The target is a DUF294 domain-containing protein from Pseudomonas.

Target sequence: MLARKNGEKATLDLKVQGLTPFVDGARLLALANGIGAINTLERLRQLVSKQVIEPLDGAAYEEAYHFIQQTRMQQHQRQTRENQPYSNRVDPDSLNHLDRRILRESLRQAQRLQSSLALRYQL

Starting antibody Fv, numbered sequentially along each chain: VH: EVQLVESGGGLVQPGGSLRLSCAASGFYIDFKAMHWVRQAPGKGLEWVASISILTDSTSYADSVKGRFTISADTSKNTAYLQMNSLRAEDTAVYYCARDMRIYLDDSDEPSGSDYWGQGTLVTVSS VL: DIQMTQSPSSLSASVGDRVTITCRASQSIGDNLAWYQQKPGKAPKLLIYSADTLESGVPSRFSGSRSGTDFTLTISSLQPEDFATYYCQQNYNSLIYTFGQGTKVEIK

Structure prediction before any mutation:
């Protein structure tokens, strides 16, 4: 059984639910378009350059990816300070109002990319 | 402490409108699915509408489509149900409830309504 | 739409009895089923989610199980506070709920 246990507060897996859509989407599009770069952000930039991704969408994906990574790193730093087990999960209620809004929009970008690829490749 | 408090119920004539509110405290609705469920007097539970704020998605029972609109305002941490063209069969106690999981699309995370409000009565009668 | 057929609609039982309530889904929903308890004049209370997982604070005399599209709520030894109406609810799609019609458990 699953991401939640009795008494445990619901959390987001920033790697699986946040980052993986960008990593997998950029890889799929890069391979389909002959892009040899392996870094996710570099793949996104080259996809924009080749007009595979619209510039505004590419900028939004890059900003979302970066914010989710920053949030994940901040969680790891906190876990290290507090001697807690390593986890990619965050409690969104622990974020301030601005960061909750930005995280929500960042996750919407991940879902938009994932949905656009599912439609394009009938996945 | 998680709480959901419904308000806005009352007596309304057929064809009228009401707006229900569900004020949340103890959590932020930003990443939750929120539901409206109604119960006519002496009857069972009937799902009415749902919203996921994260995905900006809504859904409605066939009995209310086109008449009811679910919405949310994250700055007030409140979900709403706008009810138009009300009918006698809409008479019920209306509950709001939250989904226990943080809604992300095709997740395998467990789901269910772990917190409910106390309900607000809507009576549609001449 | 997914239909949930709950049975029985009511039953009478004594304290200490083993009580079994069933729901059948009209299609496969995996383990995406929750059970709720409702007492008169109160909001429903979540008992079980994911077909067989007890919500925090729910007594261990409650259990849930699945066999295919058939779901069962069992109360192993009925207590006075368990006289209530019970509902199953599918949540296969997290934005669409369907409740069973309910099972009223009454004192015999």
């Amino acid at each position: 059984m699953l991401a939640r246990k009795n008494g445990e507060k619901a959390t987001l897996d920033l790697k699986v639910q946040g980052l993986t859509p960008f990593v997998d989407g950029a890889r799929l599009l890069a391979l389909a378009n002959g892009i040899g770069a392996i870094n996710t952000l570099e793949r996104l930039r080259q996809l924009v350059s080749k007009q595979v991704i619209e510039p505004l969408d590419g900028a939004a994906y890059e900003e979302a990816y970066h914010f989710i990574q920053q949030t994940r790193m901040q969680q790891h730093q906190r876990q290290t300070r507090e001697n807690q087990p390593y986890s990619n999960r965050v409690d969104p209620d622990s974020l301030n109002h601005l960061d909750r809004r930005i995280l929500r929009e960042s996750l919407r970008q991940a879902q938009r990319l994932q949905s656009s690829l599912a439609l394009r490749y009938q996945l | 402490e998680v709480q959901l408090v419904e308000s806005g119920g009352g007596l309304v004539q057929p064809g009228g409108s009401l707006r229900l509110s569900c004020a949340a405290s103890g959590f932020y609705i930003d990443f939750k699915a929120m539901h409206w469920v109604r119960q006519a007097p002496g009857k069972g539970l009937e799902w009415v509408a749902s919203i996921s704020i994260l995905t900006d998605s809504t859904s409605y029972a066939d009995s209310v489509k086109g008449r009811f609109t679910i919405s949310a305002d994250t700055s007030k941490n409140t979900a709403y149900l706008q009810m138009n063209s009300l009918r006698a069969e809409d008479t019920a106690v209306y509950y709001c409830a939250r989904d226990m999981r943080i809604y992300l699309d095709d997740s395998d995370e467990p789901s269910g309504s772990d917190y409910w409000g106390q309900g607000t009565l809507v009576t549609v009668s001449s | 739409d997914i239909q949930m057929t709950q049975s029985p609609s009511s039953l009478s039982a004594s304290v200490g009895d083993r009580v079994t309530i069933t729901c059948r889904a009209s299609q496969s929903i995996g383990d995406n089923l929750a059970w709720y308890q409702q007492k008169p004049g109160k909001a429903p209370k979540l008992l079980i989610y994911s077909a067989d997982t007890l919500e925090s604070g729910v007594p261990s005399r409650f259990s849930g199980s699945r066999s295919g599209t058939d779901f069962t709520l069992t109360i192993s030894s009925l207590q006075p506070e368990d006289f209530a109406t019970y509902y199953c609810q599918q949540n296969y799609n997290s934005l669409i709920y369907t409740f069973g019609q309910g099972t009223k458990v009454e004192i015999k």

Every structure and outcome described here comes from prediction rather than measurement.

## Mutant 1: VH I102L

VH Ile102, in CDR-H3, rests against target Ala10, Thr11, Leu12 and Pro92. Against the starting sequence, our first working design, I102L likely loses on predicted binding. The mutant cannot be placed reliably on the target. Leucine is equally large but branches farther from the backbone, so shape may matter in this setting.

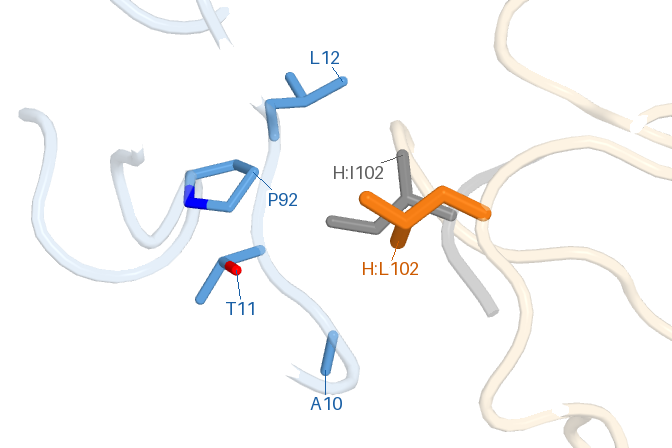
VH I102L beside target Ala10, Thr11, Leu12 and Pro92, with the old side chain gray, the new one orange and target residues blue. The close-ups each come from a single predicted structure, whose polar contacts are dashed; the text goes by what most predictions agree on, which may be fewer bonds.

## Mutant 2: VH Y28L

VH Tyr28, in CDR-H1, lies against target Asp93 and Arg100 and forms a backbone hydrogen bond with that aspartate. In silico, Y28L should lower affinity for the target. No dependable binding mode emerges, perhaps because leucine cannot reproduce the broad, flat surface of the ring.

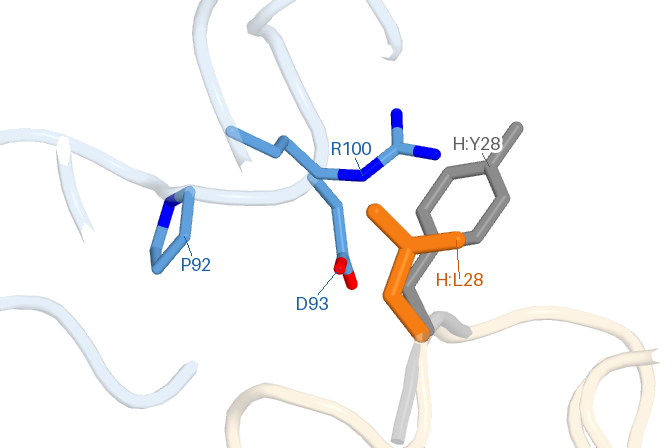
VH Y28L, overlaid on the working design's pose, near target Pro92, Asp93 and Arg100.

## Mutant 3: VH Y28K

Y28K replaces the same ring with a flexible, positive side chain beside target Asp93 and Arg100. In the calculations, it appears to compromise binding severely. The mutant's placement is uncertain, but repulsion from target Arg100 could add to the cost of losing the ring.

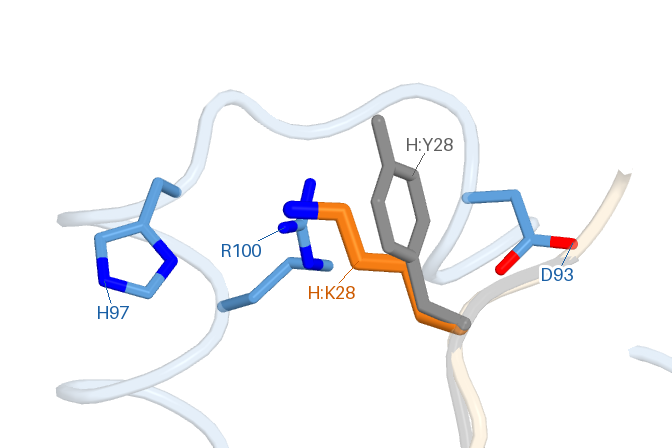
VH Y28K, overlaid on the working design's pose, near target Asp93, His97 and Arg100.

## Mutant 4: VH I53V

VH Ile53, in CDR-H2, touches target Arg104 and makes a backbone hydrogen bond to target Arg108. Predicted affinity following I53V turns out lower. The model finds no convincing arrangement of the complex. Valine is one carbon smaller and may give up packing that this design needs.

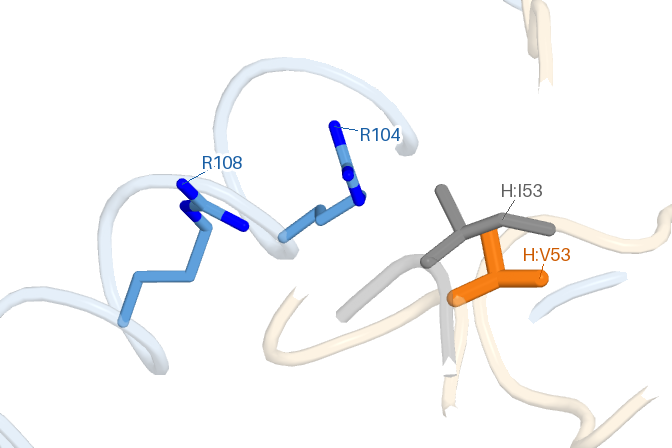
VH I53V beside target Arg104 and Arg108.

## Mutant 5: VL S56P

VL Ser56, in CDR-L2, only grazes target Asn6 and Gly7. With S56P, modelled binding remains essentially unchanged relative to the working design. Proline settles against target Gly7, but this small contact seems to add little, and the edit is not kept.

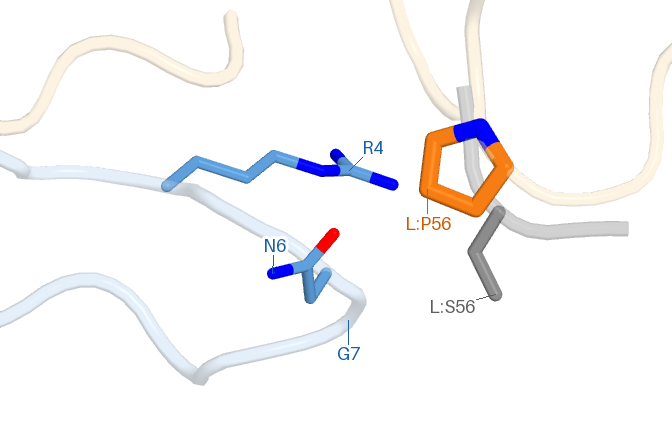
VL S56P near target Arg4, Asn6 and Gly7.

## Mutant 6: VH D105E

VH Asp105, in CDR-H3, makes only glancing contact with target Gln111. Predicted binding after D105E is better than that of the working design. The longer glutamate has no steady partner, but the binder shifts: VH Tyr103 meets target Gln17, and VL Glu55 forms a salt bridge with target Lys9. Meanwhile, VH Met100 and Asp114 release target Arg4, and VH Ile53 loses its packing against target Arg104. The benefit is therefore probably indirect. D105E enters the working design.

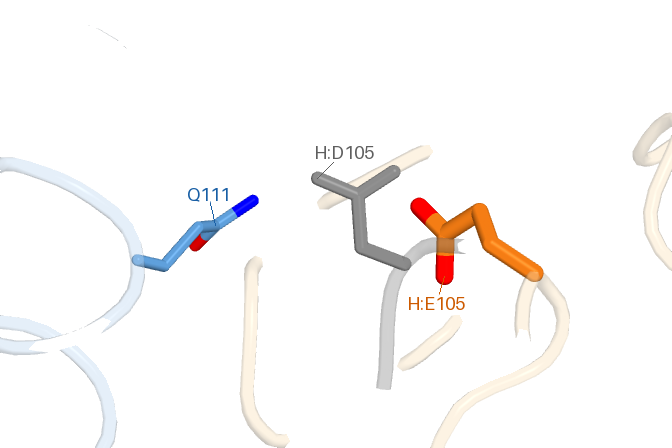
VH D105E near target Gln111.

## Mutant 7: VH D106E

The neighboring VH Asp106 now hydrogen-bonds to target Gln17. Against the working design, D106E likely loses on computed binding. The hydrogen bond disappears and the binder moves, with VL Glu55 leaving target Lys9 to join VH Asp114 at target Arg4. Since charge is conserved, the shorter reach of aspartate seems to be what suits this site.

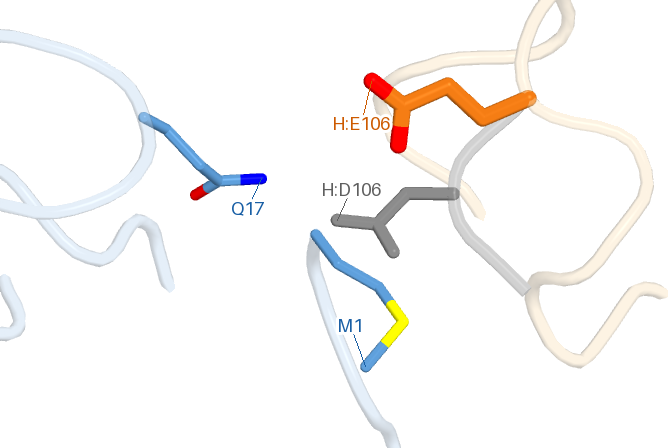
VH D106E near target Met1 and Gln17.

## Mutant 8: VH P110L/D114T

In CDR-H3, VH Pro110 rests on target Gly7, while VH Asp114 lies against target Lys9 and pairs with its charge. In silico, P110L/D114T should lower affinity sharply. The complex is no longer modelled with confidence. Losing either the loop's rigid proline or the salt bridge could be responsible, and this mutant cannot separate the two.

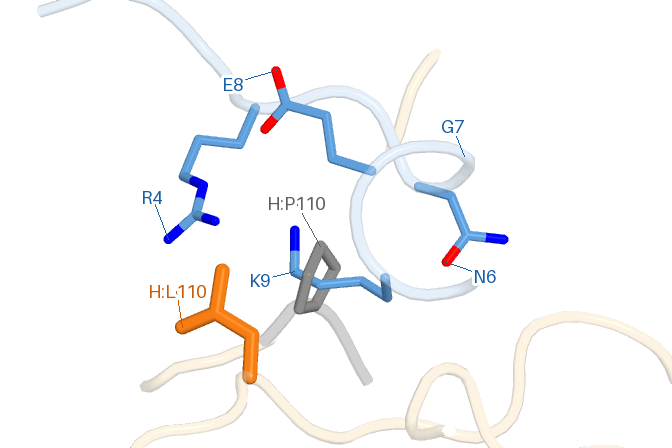
VH P110L beside target Arg4 and Asn6 through Lys9.

## Mutant 9: VH F27M/I53V

VH Phe27, in CDR-H1, brushes target Asp93, and VH Ile53 retains its backbone hydrogen bond to target Arg108. In the calculations, F27M/I53V appears to boost binding. The methionine makes no lasting target contact, while the valine forms a backbone hydrogen bond to target Arg104. VH Ser107 and Asp108 gain backbone hydrogen bonds to target Arg4, and VL Tyr49 meets target Lys9.

I53V alone is unfavorable in the starting design, so either F27M or the shift accompanying D105E may change its effect. Both new edits are carried forward.

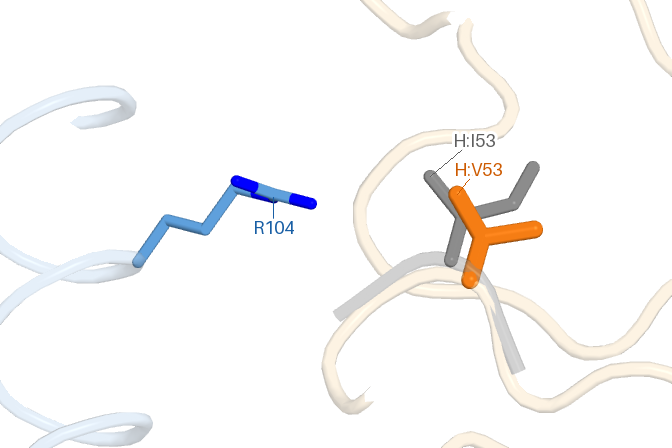
VH I53V beside target Arg104.

## Mutant 10: VH D108S/VL E55Q

VH Asp108 makes a backbone hydrogen bond to target Arg4, and VL Glu55, in CDR-L2, pairs with target Lys9. Predicted affinity following D108S/E55Q turns out lower. Serine scarcely reaches the arginine, and glutamine has no stable partner. The links from VH Ser107 to target Arg4 and from VH Asp114 to target Lys9 also break. Removing negative charge plausibly weakens attraction to this basic loop, though the pair alone cannot show which edit matters.

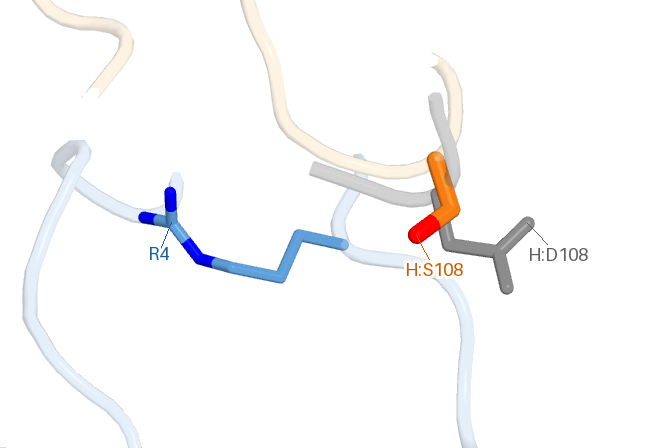
VH D108S beside target Arg4.

## Mutant 11: VL E55Q

Here E55Q alone neutralizes the VL glutamate paired with target Lys9. Relative to the working design, modelled binding deteriorates greatly. Both salt bridges to that lysine vanish again, as does the VH Ser107 bond, and VH Tyr103 leaves target Leu12. Glutamine is nearly the same size as glutamate, which points to charge as the requirement. E55Q could thus account for the preceding loss by itself.

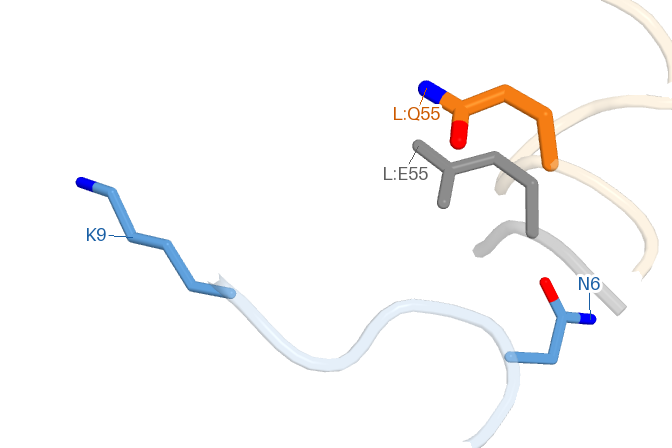
VL E55Q near target Asn6 and Lys9.

## Mutant 12: VL Y49R

VL Tyr49, a framework residue, also lies against target Lys9. Predicted binding after Y49R is much worse than that of the working design. Arginine merely skims target Arg4 through Glu8, and the binder shifts. VH Met100 loses target Lys9, while VH Ser107 and Asp108 lose their bonds to target Arg4. An aromatic ring can support a lysine side chain, whereas another positive charge probably repels it.

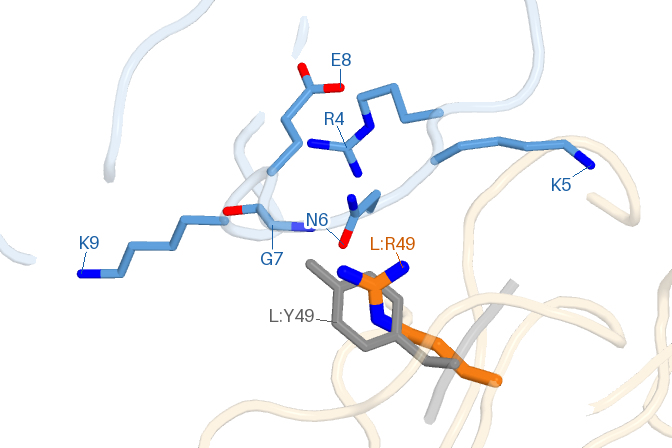
VL Y49R beside target Arg4 through Lys9.

## Mutant 13: VH D30N

VH Asp30, in CDR-H1, forms a salt bridge with Arg100 on a target helix. Against the working design, D30N likely loses heavily on predicted binding. No reliable placement is found. Asparagine preserves the size but not the charge, suggesting that the salt bridge is an anchor.

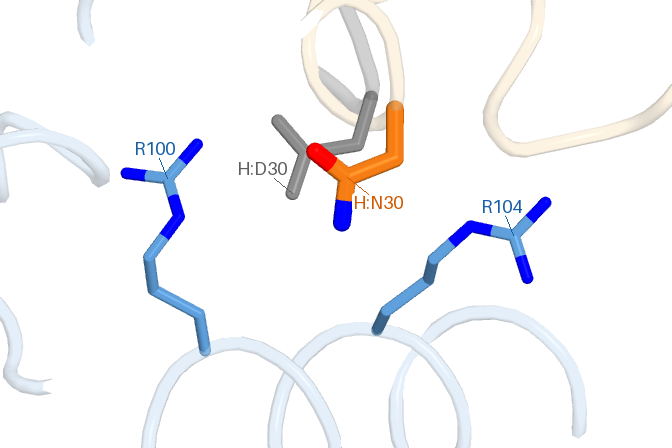
VH D30N, overlaid on the working design's pose, near target Arg100 and Arg104.

## Mutant 14: VH T55K

VH Thr55, in CDR-H2, sits against target Gln111. In silico, T55K should not appreciably alter affinity. Lysine finds no steady partner, VH Val53 loses its bond to target Arg104, and VH Tyr103 leaves target Leu12 and Gln17. New contacts from VH Tyr28 to target Asp93 and from VH Asp30 to target Arg104 may compensate. The working design keeps threonine.

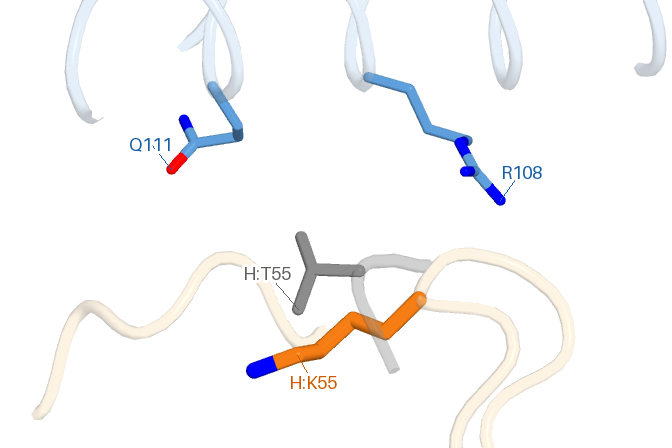
VH T55K near target Arg108 and Gln111.

## Mutant 15: VH D30T

D30T replaces the VH aspartate paired with target Arg100 with a neutral, branched residue. In the calculations, it appears to compromise binding badly. Again the binding mode is unresolved. Two different neutral replacements now fare alike, strengthening the inference that negative charge matters here.

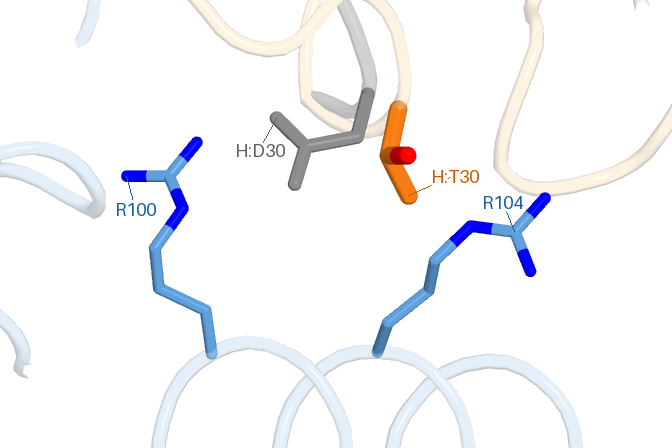
VH D30T, overlaid on the working design's pose, near target Arg100 and Arg104.

## Mutant 16: VH I102L

In the present working design, VH Ile102 touches target Thr11 and Leu12. Predicted affinity following I102L turns out higher. Leucine keeps both contacts and adds target Ala10. VH Tyr28 regains its packing and backbone hydrogen bond with target Asp93, although VH Asp30 comes close to that like charge, and VH Ser107 and Asp108 release target Arg4.

The same edit is unfavorable in mutant 1, so the intervening edits have probably positioned CDR-H3 where leucine's shape fits. I102L joins the working design.

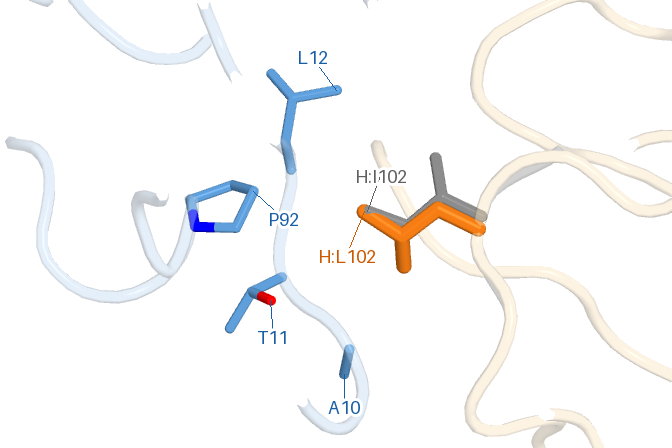
VH I102L beside target Ala10, Thr11, Leu12 and Pro92.

## Mutant 17: VH P110Q/VL E55Q

VH Pro110 contacts target Gly7, and VL Glu55 still pairs with target Lys9. With P110Q/E55Q, modelled binding deteriorates markedly relative to the working design. VH Gln110 lies against target Arg4 and hydrogen-bonds to its backbone, but VL Gln55 loses the salt bridge. The binder shifts, breaking the hydrogen bond from VH Tyr28 and the salt bridge from VH Lys32 to target Asp93. Given mutant 11, E55Q may be sufficient explanation, and the effect of P110Q remains unknown.

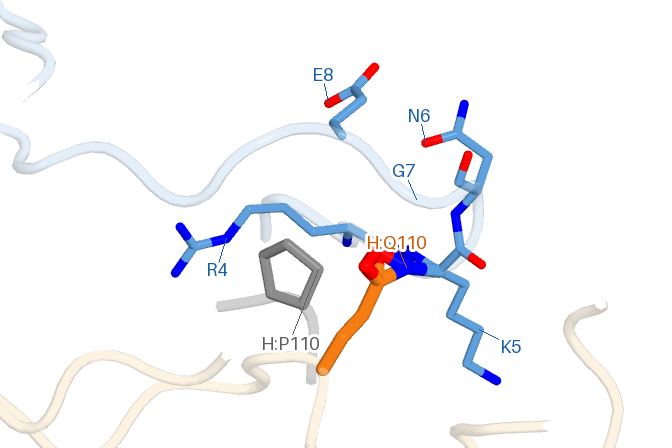
VH P110Q beside target Arg4 through Glu8.

## The final design and what the target favors

The best design overall is mutant 16, which carries VH F27M/I53V/I102L/D105E. It is predicted to bind far better than the start, and its interface is modelled with confidence.

Final sequence: VH: EVQLVESGGGLVQPGGSLRLSCAASGMYIDFKAMHWVRQAPGKGLEWVASISVLTDSTSYADSVKGRFTISADTSKNTAYLQMNSLRAEDTAVYYCARDMRLYLEDSDEPSGSDYWGQGTLVTVSS VL: DIQMTQSPSSLSASVGDRVTITCRASQSIGDNLAWYQQKPGKAPKLLIYSADTLESGVPSRFSGSRSGTDFTLTISSLQPEDFATYYCQQNYNSLIYTFGQGTKVEIK

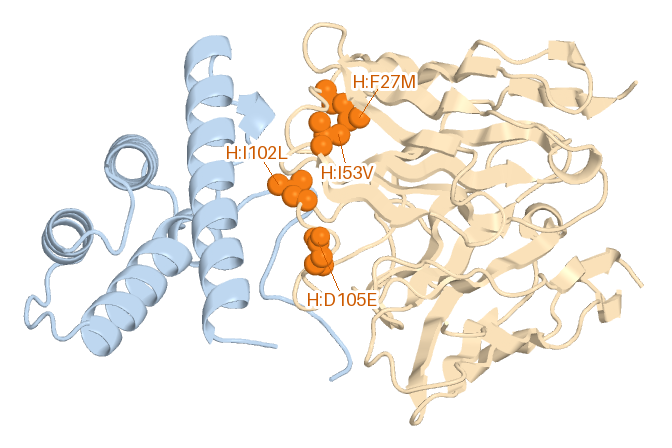
The final complex, with the target pale blue, the binder pale orange and side chains that differ from the start as orange spheres.

The predictions favor acidic side chains opposite the target's basic ones, each with an aromatic neighbor. At target Arg100, these are VH Asp30 and Tyr28. At target Lys9, they are VL Glu55 and Tyr49. The short VH Asp106 is preferred opposite target Gln17. Further salt bridges, untested by edits, join VH Lys32, Asp56 and Glu109 to target Asp93, Arg108 and Arg89, respectively.

Hydrophobic side chains supply much of the remaining modelled interface. VH Phe31 and Leu54, also untested, cover the target helix around Arg104 and Leu107, while VH Met100, Leu102 and Tyr103 line the target loop from Lys9 to Leu12. The preferred aliphatic shape at VH 53 and 102 seems to depend on the surrounding sequence, and even a residue without steady contact, such as VH Glu105, can help.

The predictions disfavor neutralizing VH Asp30 or VL Glu55, lengthening VH Asp106, and replacing VH Pro110 and Asp114 together. They also favor keeping the rings at VH 28 and VL 49, where a positive side chain would face a positive target residue.